Side-chain replacements in an antibody Fv against cytochrome c'

The target was cytochrome c' from Magnetospirillum molischianum: QQSKPEDLLKLRQGLMQTLKSQWVPIAGFAAGKADLPADAAQRAENMAMVAKLAPIGWAKGTEALPNGETKPEAFGSKSAEFLEGWKALATESTKLAAAAKAGPDALKAQAAATGKVCKACHEEFKQD

The starting binder was an antibody Fv with a heavy chain (HC) and a light chain (LC): VH: EVTLKESGPALVKPTQTLTLTCTFSGFSIGTIGLGAGWIRQPPGKALEWLANIGSNDEKNYNPSLKNRLTISKDTSKNQVVLTMTNMDPVDTATYYCARAGEDDDDVWGQGTMVTVSS VL: DIQMTQSPSSLSASVGDRVTITCLASEDVLFLLAWYQQKPGKAPKLLIYAADSLASGVPSRFSGSGSGTDYTLTISSLQPEDFATYYCQQEYGSPQTFGGGTKVEIK

Predicted structure:
Amino acid sequence: QQSKPEDLLKLRQGLMQTLKSQWVPIAGFAAGKADLPADAAQRAENMAMVAKLAPIGWAKGTEALPNGETKPEAFGSKSAEFLEGWKALATESTKLAAAAKAGPDALKAQAAATGKVCKACHEEFKQD
Amino acid sequence: EVTLKESGPALVKPTQTLTLTCTFSGFSIGTIGLGAGWIRQPPGKALEWLANIGSNDEKNYNPSLKNRLTISKDTSKNQVVLTMTNMDPVDTATYYCARAGEDDDDVWGQGTMVTVSS
Amino acid sequence: DIQMTQSPSSLSASVGDRVTITCLASEDVLFLLAWYQQKPGKAPKLLIYAADSLASGVPSRFSGSGSGTDYTLTISSLQPEDFATYYCQQEYGSPQTFGGGTKVEIK
């Protein structure tokens, strides 16, 4: 029943691309590059959903997959911290959706907080 | 089809205030949430972002220049206006306006050269 | 400010060559990275947005890749009309900042 390891790598990559597609318009608005997306709240809800699904893509036994971009610590000595990173993203993305409904100033401030969670996880767990 | 055209003086003396106008054609800035921005390029140098104004009238400025810049919209004239105070010869550049919005829909004016000299 | 270090500053290549230009950001820009083409006397033209998305009307020989701090523009088969200067731009931080440019000369 469990997906093969190569299918899990595709799932990781698909989850990350989905997250990027939802994040970029919101971040562009927050940085002053782009207009406020009309669907910003829905995009933020999608980000929260992706963050909740993400641990599936990093199941044990997938540490050595070809083209993997995640440091081994995420599967072992720091696996709890890695999972807490995804939970933090889910939490901050849920706040992002609420901020989008509250207005542009709230969205801009929360986008900064959500971006910090993304950067922290990348710094600790992303292979170069 | 949206086009943008910059207008303003080609020559400005040091300490004077520069006012540049970006006129939209083929589209009304008052009816759809279009933003606009200003970018400059000194001769032979890299592009430098100056300011933008969003569809909700939110204004963002380059922090190194923020005390010299003001950006505004005039929807009755379909224009975005940039004012830059205390001009100096180092501000000599081509000034571009560009439509801010979704990235794949980026439109720039042709640019206007502004020379600052005595 | 997020600094963008672009390399090389210039290159010469023949028609048909594969050309690669890189851009290093001083911190993670979370995919908010664009590439522009600028020909002499003209305004910049957007080629790539969101690191790897091709802008409307741009030929498929242009592609972008990268994540985090490291981003790449590739021209798979250089054409005579690709003579230009190329700039990367990060759009995550405020102020938005550009790389120093890469001048591509065709021989």

All structures here were computed, and every binding outcome is a prediction from a modelled interface, not a measurement. Numbering is sequential along each chain, and residues without an HC or LC tag belong to the target.

The site spanned helical surfaces around Trp23 and Lys119 and a loop from Gly32 to Asp35. LC Leu30 lay against Trp23, Gly115, Cys118 and Lys119, while HC Asn52 and HC Ser55 hydrogen-bonded to the loop. Salt bridges joined LC Asp52 to Lys20, LC Glu91 to Lys33, HC Glu58 to Lys108 and LC Glu27 to Lys119. Each trial began from the best design so far, called the parent.

Trial 1 put leucine in place of HC Gly54, in CDR-H2, and computed binding went up. Glycine had only grazed Asp35, whereas leucine rested against Ala34, probably helping by covering a small nonpolar patch. HC Asn60 also gained packing and a hydrogen bond with Gly32, though LC Ser67 lost its bond to Lys126. This design became the parent.

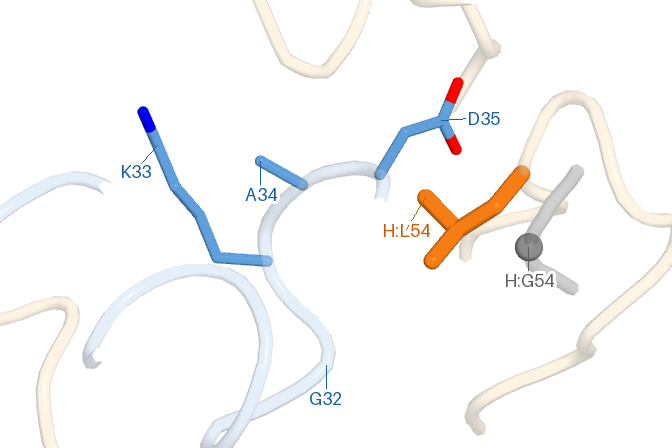
Leucine (orange) in place of HC Gly54 (gray), with target residues Gly32 to Asp35 in blue. These views use one predicted model apiece and draw its polar contacts as dashes; only those that persist from model to model count as bonds in the text.

Trial 2 combined tyrosine in place of both LC Leu30 and LC Ala50 with tryptophan in place of LC Ser53. The modelled interaction got far weaker. The old residues had touched Lys20, Trp23, Val24 and the helix around Lys119, but the variant could not be placed reliably. Crowding is a plausible cause, though no single replacement can be blamed.

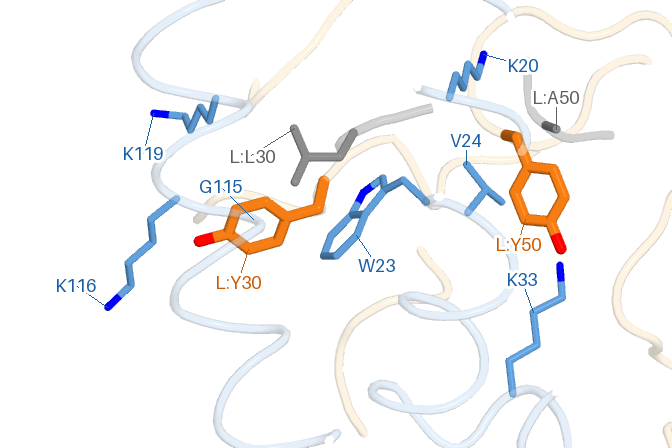
Tyrosines in place of LC Leu30 and LC Ala50, with target Lys20, Trp23, Val24 and Lys119.

With valine in place of both HC Gly35 and HC Glu102, and tryptophan in place of LC Phe31, trial 3 left computed binding about level. The tryptophan reached beyond Lys20 to Met16, Leu19 and Trp23. HC Val35 met Lys33 and Ala34, but HC Leu54 lost Ala34, and HC position 102 still had no lasting contact. Gains and losses may have cancelled, and the parent stayed.

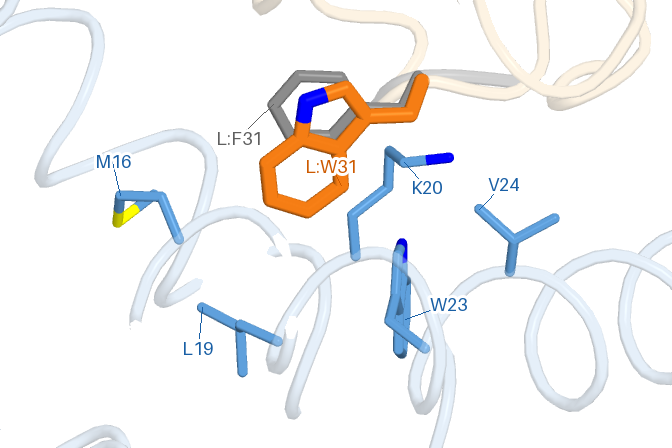
Tryptophan in place of LC Phe31, with target Met16, Leu19, Lys20 and Trp23.

Trial 4 tested valine in place of HC Gly35 alone, and computed binding went down. This CDR-H1 position went from no stable contact to touching Lys33 and Ala34, while HC Leu54, HC Ser55 and HC Asn60 each lost a contact with the target loop. The branched side chain may have unsettled the loop's fit.

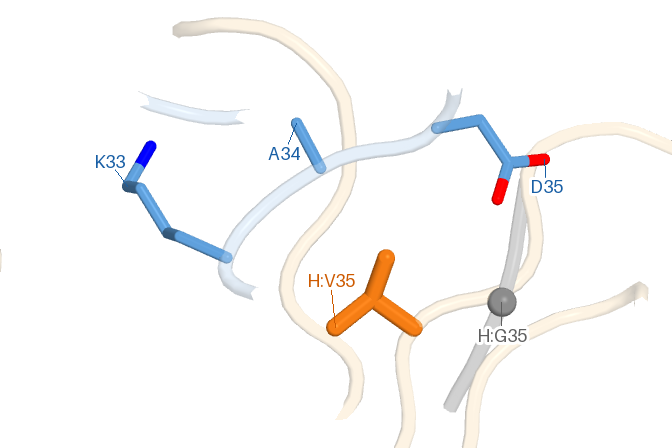
Valine in place of HC Gly35, with target Lys33, Ala34 and Asp35.

Aspartate in place of LC Ser53, in trial 5, made little difference to the modelled interaction. A hydrogen bond from this CDR-L2 position to Lys20 became a salt bridge, but the bridge between LC Glu91 and Lys33 disappeared. Lys20 already had an acidic partner, so another perhaps added little.

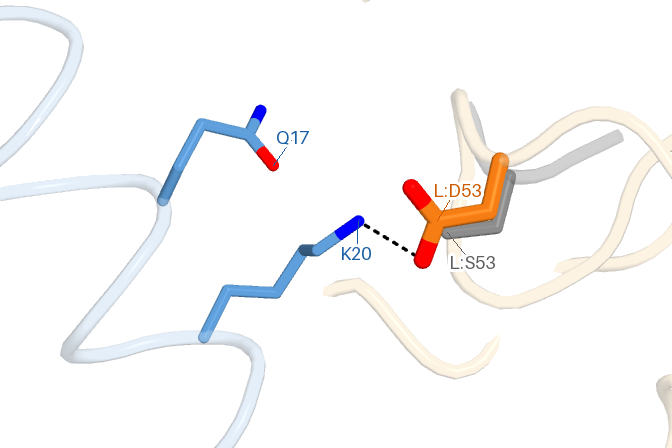
Aspartate in place of LC Ser53, with target Gln17 and Lys20.

Trial 6 used leucine in place of HC Asn60, in CDR-H2, and the design was about as likely to bind, by the model. Leucine stayed against Gly32 without asparagine's hydrogen bond to its backbone. New packing elsewhere, including HC Leu54 against Asp35, may have made up the difference.

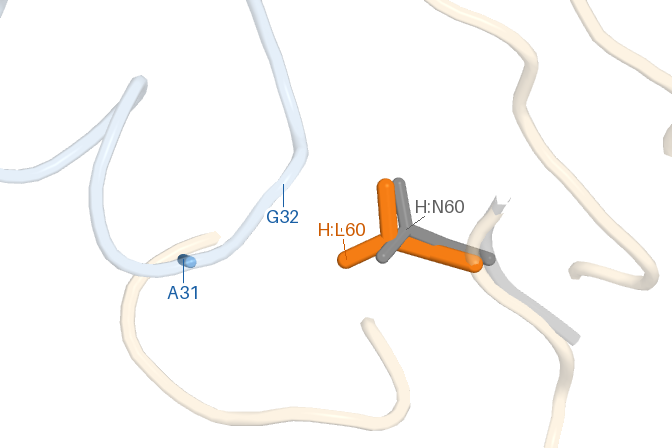
Leucine in place of HC Asn60, with target Ala31 and Gly32.

In trial 7, alanine in place of LC Ser94 left computed binding essentially unchanged. Both residues merely brushed Ala31 from CDR-L3, which suggests that the serine hydroxyl had contributed little.

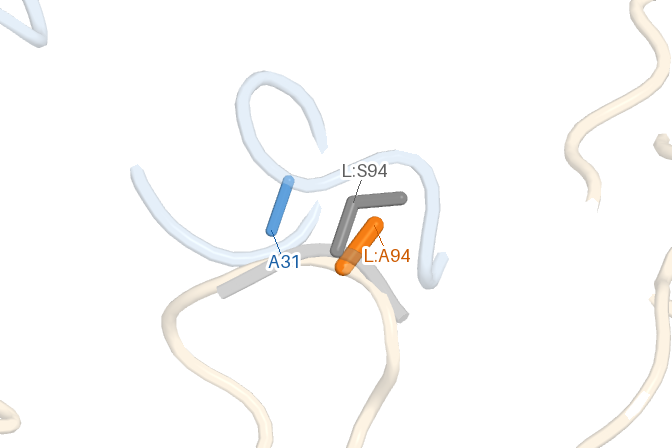
Alanine in place of LC Ser94, with target Ala31.

Trial 8 put tyrosine in place of LC Ala50 by itself, and the modelled interaction got weaker. Tyrosine kept alanine's backbone hydrogen bond to Lys20 and its contact with Val24. LC Ser67 regained Lys126, but LC Glu91 lost its bridge to Lys33 and HC Ser55 its backbone bond to Asp35. Accommodating the ring may have shifted the binder.

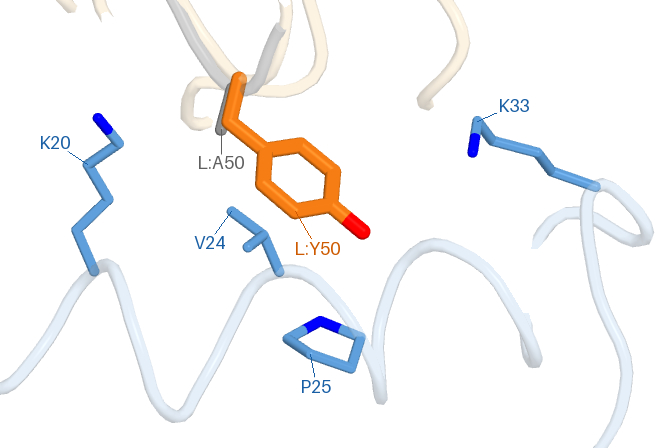
Tyrosine in place of LC Ala50, with target Lys20, Val24, Pro25 and Lys33.

Glutamate in place of HC Asn52 made the trial 9 design far less likely to bind, by the model. Asparagine had hydrogen-bonded to the Gly32 backbone, and no dependable arrangement emerged for the variant. Glutamate is longer, charged and lacks the amide's hydrogen-bond donor, any of which could suit this spot poorly.

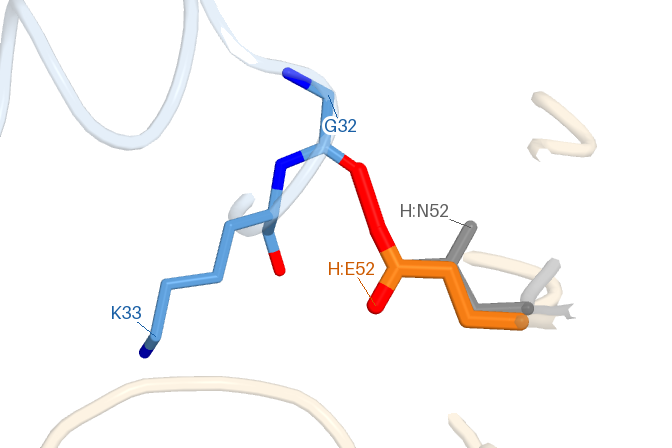
Glutamate in place of HC Asn52, with target Gly32 and Lys33.

Trial 10 tried asparagine in place of HC Gly33, in CDR-H1, and computed binding held about steady. Glycine's backbone hydrogen bond to Asp35 gave way to a glancing contact. New packing of HC Leu54 against Gly32 and LC Gln96 against Lys33 possibly compensated.

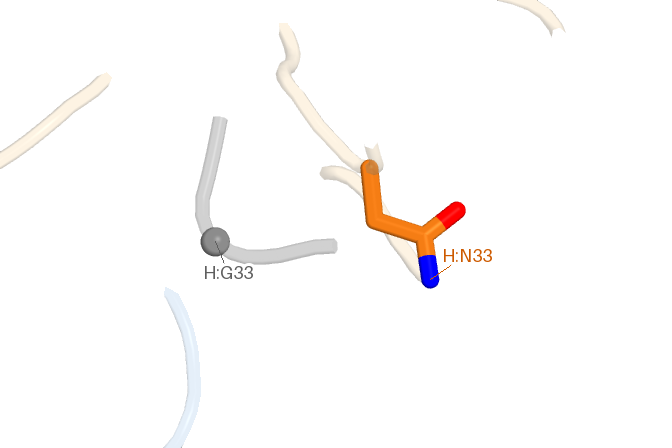
Asparagine in place of HC Gly33, with the old binder laid onto the new pose.

Trial 11 tested tryptophan in place of LC Phe31 alone, and the modelled interaction got slightly stronger. Phenylalanine had leaned on Lys20 from CDR-L1, while the larger indole also covered Met16, Leu19 and Trp23. Burying more of that nonpolar helix face probably outweighed the loss of a salt bridge from HC Asp103 to Lys33. This design became the parent.

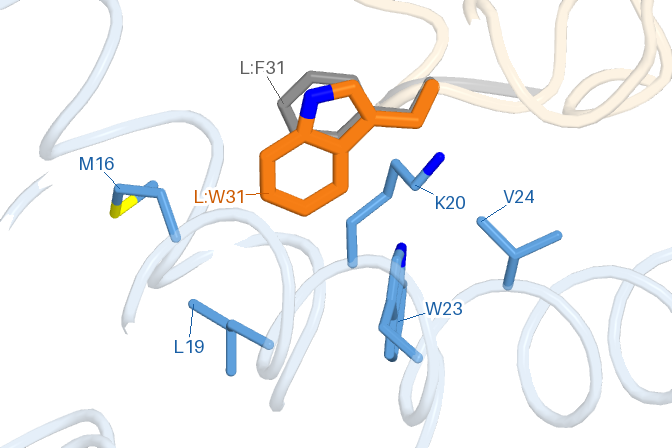
Tryptophan in place of LC Phe31, with target Met16, Leu19, Lys20, Trp23 and Val24.

Asparagine in place of HC Gly35, in trial 12, left computed binding much as it was. Where glycine had skimmed Asp35, asparagine lay against Lys33 and bonded to its backbone. As with valine, HC Leu54 and HC Ser55 lost loop contacts, but here the new hydrogen bond may have covered the cost.

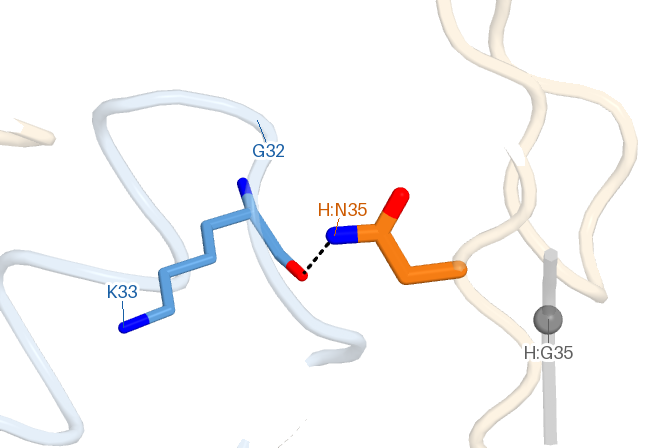
Asparagine in place of HC Gly35, with target Gly32 and Lys33.

Trial 13 put alanine in place of HC Asn60, and computed binding probably went down. Alanine scarcely reached Gly32, giving up both the hydrogen bond and the packing, and HC Glu58 came close to the similarly charged Asp105. Since leucine had been tolerated, enough bulk to reach the loop seemed to matter more than that bond.

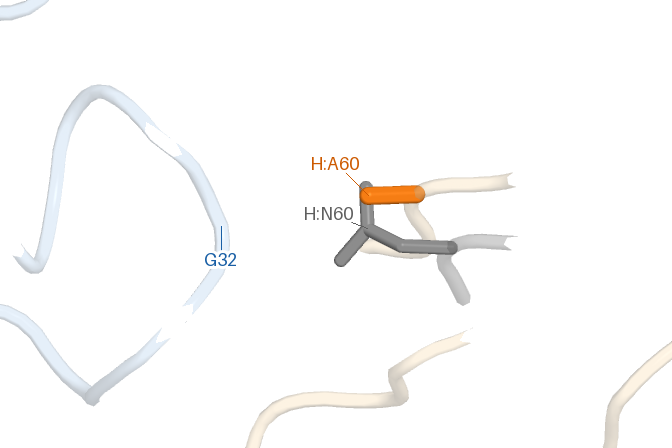
Alanine in place of HC Asn60, with target Gly32.

Trial 14 brought glutamine in place of both HC Ser55 and LC Leu30, plus glutamate in place of LC Tyr92. The modelled interaction got weaker. HC Gln55 kept only the backbone bond to Asp35. LC Gln30 hydrogen-bonded to Trp23 but let go of Gly115 and Cys118. LC Glu92 swapped packing against Lys119 for a salt bridge, while LC Glu27 lost its own. Reduced nonpolar contact may explain the decline, but the effects were not separated.

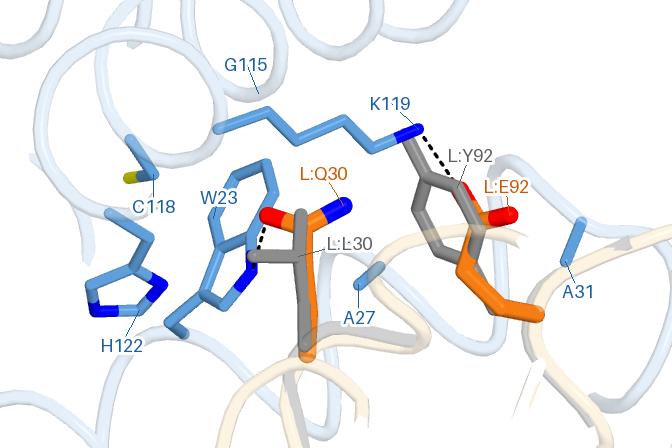
Glutamine in place of LC Leu30 and glutamate in place of LC Tyr92, with target Trp23, Gly115, Cys118 and Lys119.

In trial 15, with phenylalanine in place of HC Leu54, threonine in place of HC Gly101 and leucine in place of LC Trp31, computed binding went down sharply. In the parent, both HC positions had sat by Ala34, and the tryptophan had covered the helix around Lys20. The variant gave no trustworthy structure, so contacts could not explain the drop.

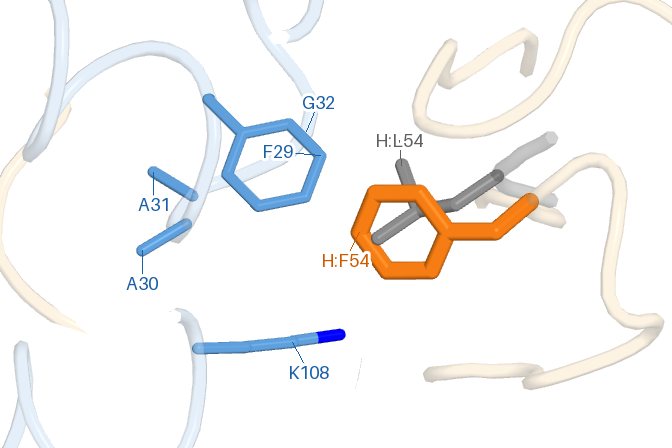
Phenylalanine in place of HC Leu54, with the old binder laid onto the new pose beside target Phe29 to Gly32 and Lys108.

Trial 16 combined lysine in place of HC Leu34, tryptophan in place of HC Ala100 and glutamate in place of LC Tyr92. The modelled interaction stayed about the same. Lysine lost leucine's backbone bond to Asp35, while tryptophan turned a faint CDR-H3 contact with Lys33 into packing. LC Glu92 again took over the Lys119 bridge from LC Glu27, so the changes looked like an even trade.

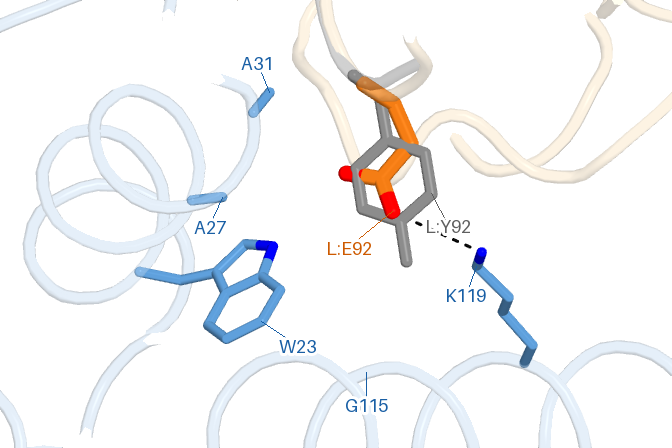
Glutamate in place of LC Tyr92, with target Trp23, Ala27 and Lys119.

Trial 17 put glycine in place of HC Leu54, tyrosine in place of HC Asn60 and phenylalanine in place of LC Trp31. The design was less likely to bind, by the model. Tyrosine hydrogen-bonded to Lys108 and the Phe29 backbone and lay against Ala31 and Gly32. The other replacements undid both earlier gains, surrendering Ala34 and much of the helix patch, which probably outweighed anything tyrosine offered.

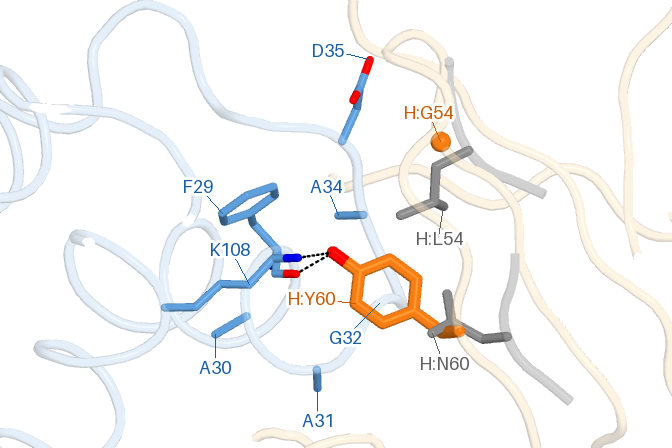
Tyrosine in place of HC Asn60 and glycine in place of HC Leu54, with target Phe29, Ala31, Gly32, Ala34 and Lys108.

With isoleucine in place of LC Gln96, in trial 18, computed binding went down. Both side chains touched Lys33 from CDR-L3. LC Asp70 drew near the like-charged Asp128, but packing around Trp23 increased, so the contacts gave no clear explanation.

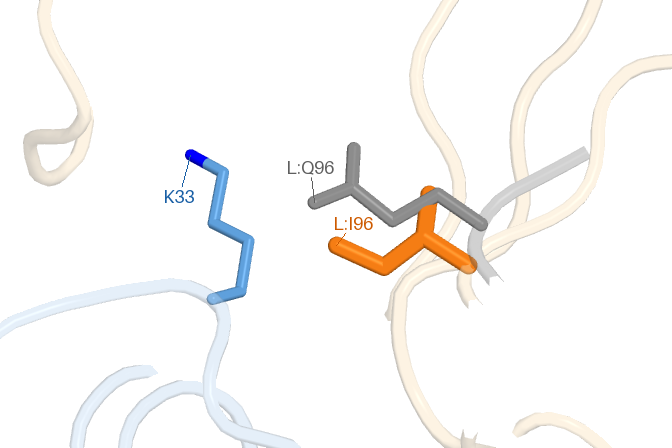
Isoleucine in place of LC Gln96, with target Lys33.

Trial 19 combined serine in place of HC Asn56, tyrosine in place of HC Asn60 and leucine in place of LC Gln96. The modelled interaction got stronger. Tyrosine exchanged the hydrogen bond to Gly32 for one to the Phe29 backbone and covered Ala31 as well as Gly32. Leucine kept Lys33 and reached Ala31, which isoleucine had not. HC position 56, previously without a stable contact, just grazed Asp35. Enclosing Ala31 plausibly helped, though no replacement can take sole credit, and all three were kept.

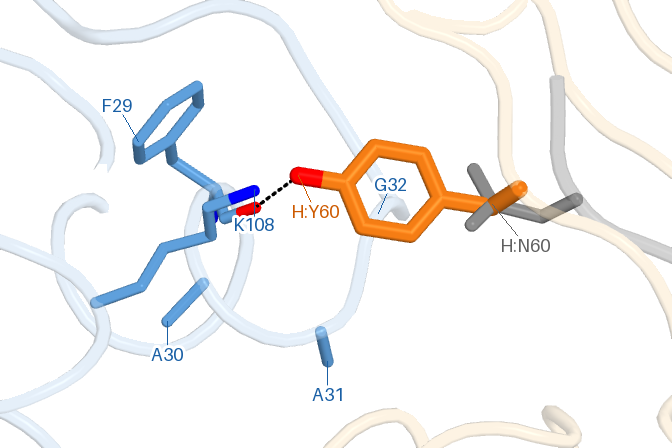
Tyrosine in place of HC Asn60, with target Phe29 to Gly32 and Lys108.

That design was the best overall, carrying HC Leu54, HC Ser56, HC Tyr60, LC Trp31 and LC Leu96, and it was far more likely than the start to bind, by the model: VH: EVTLKESGPALVKPTQTLTLTCTFSGFSIGTIGLGAGWIRQPPGKALEWLANILSSDEKYYNPSLKNRLTISKDTSKNQVVLTMTNMDPVDTATYYCARAGEDDDDVWGQGTMVTVSS VL: DIQMTQSPSSLSASVGDRVTITCLASEDVLWLLAWYQQKPGKAPKLLIYAADSLASGVPSRFSGSGSGTDYTLTISSLQPEDFATYYCQQEYGSPLTFGGGTKVEIK

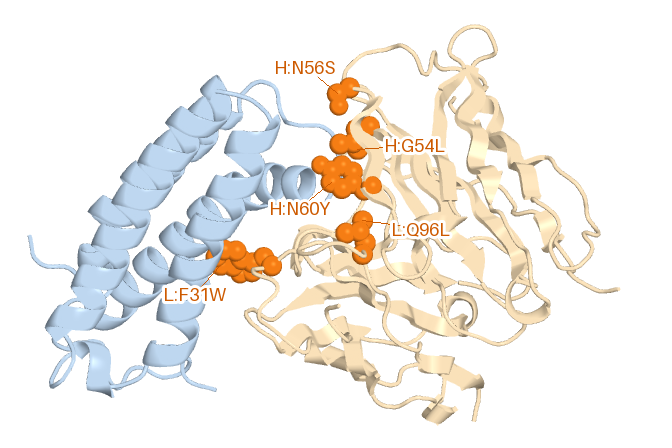
The final complex, with the target pale blue, the binder pale orange and side chains that differ from the start as orange spheres.

On this target's helices, the predictions favored nonpolar cover from the light chain: leucine at LC 30 between Trp23 and Lys119, leucine at LC 32 over Val24 and Ala27, and, by a slight margin, tryptophan at LC 31. Around these, the best design kept acidic partners for the target's lysines at LC 27, LC 52, LC 91 and HC 58. An extra acid beside an already paired lysine brought no evident benefit.

At the loop, the predictions favored packing combined with hydrogen bonds. That meant leucine at HC 54 over Ala34, asparagine at HC 52 for the Gly32 backbone and serine at HC 55 for Asp35. Tyrosine at HC 60 and leucine at LC 96, meeting around Ala31, were favored as part of a set. The predictions argued against glutamate at HC 52, valine at HC 35, tyrosine at LC 50, isoleucine at LC 96 and probably alanine at HC 60. Added bulk tended to be favored where it reached new target surface while leaving the loop's hydrogen bonds largely intact.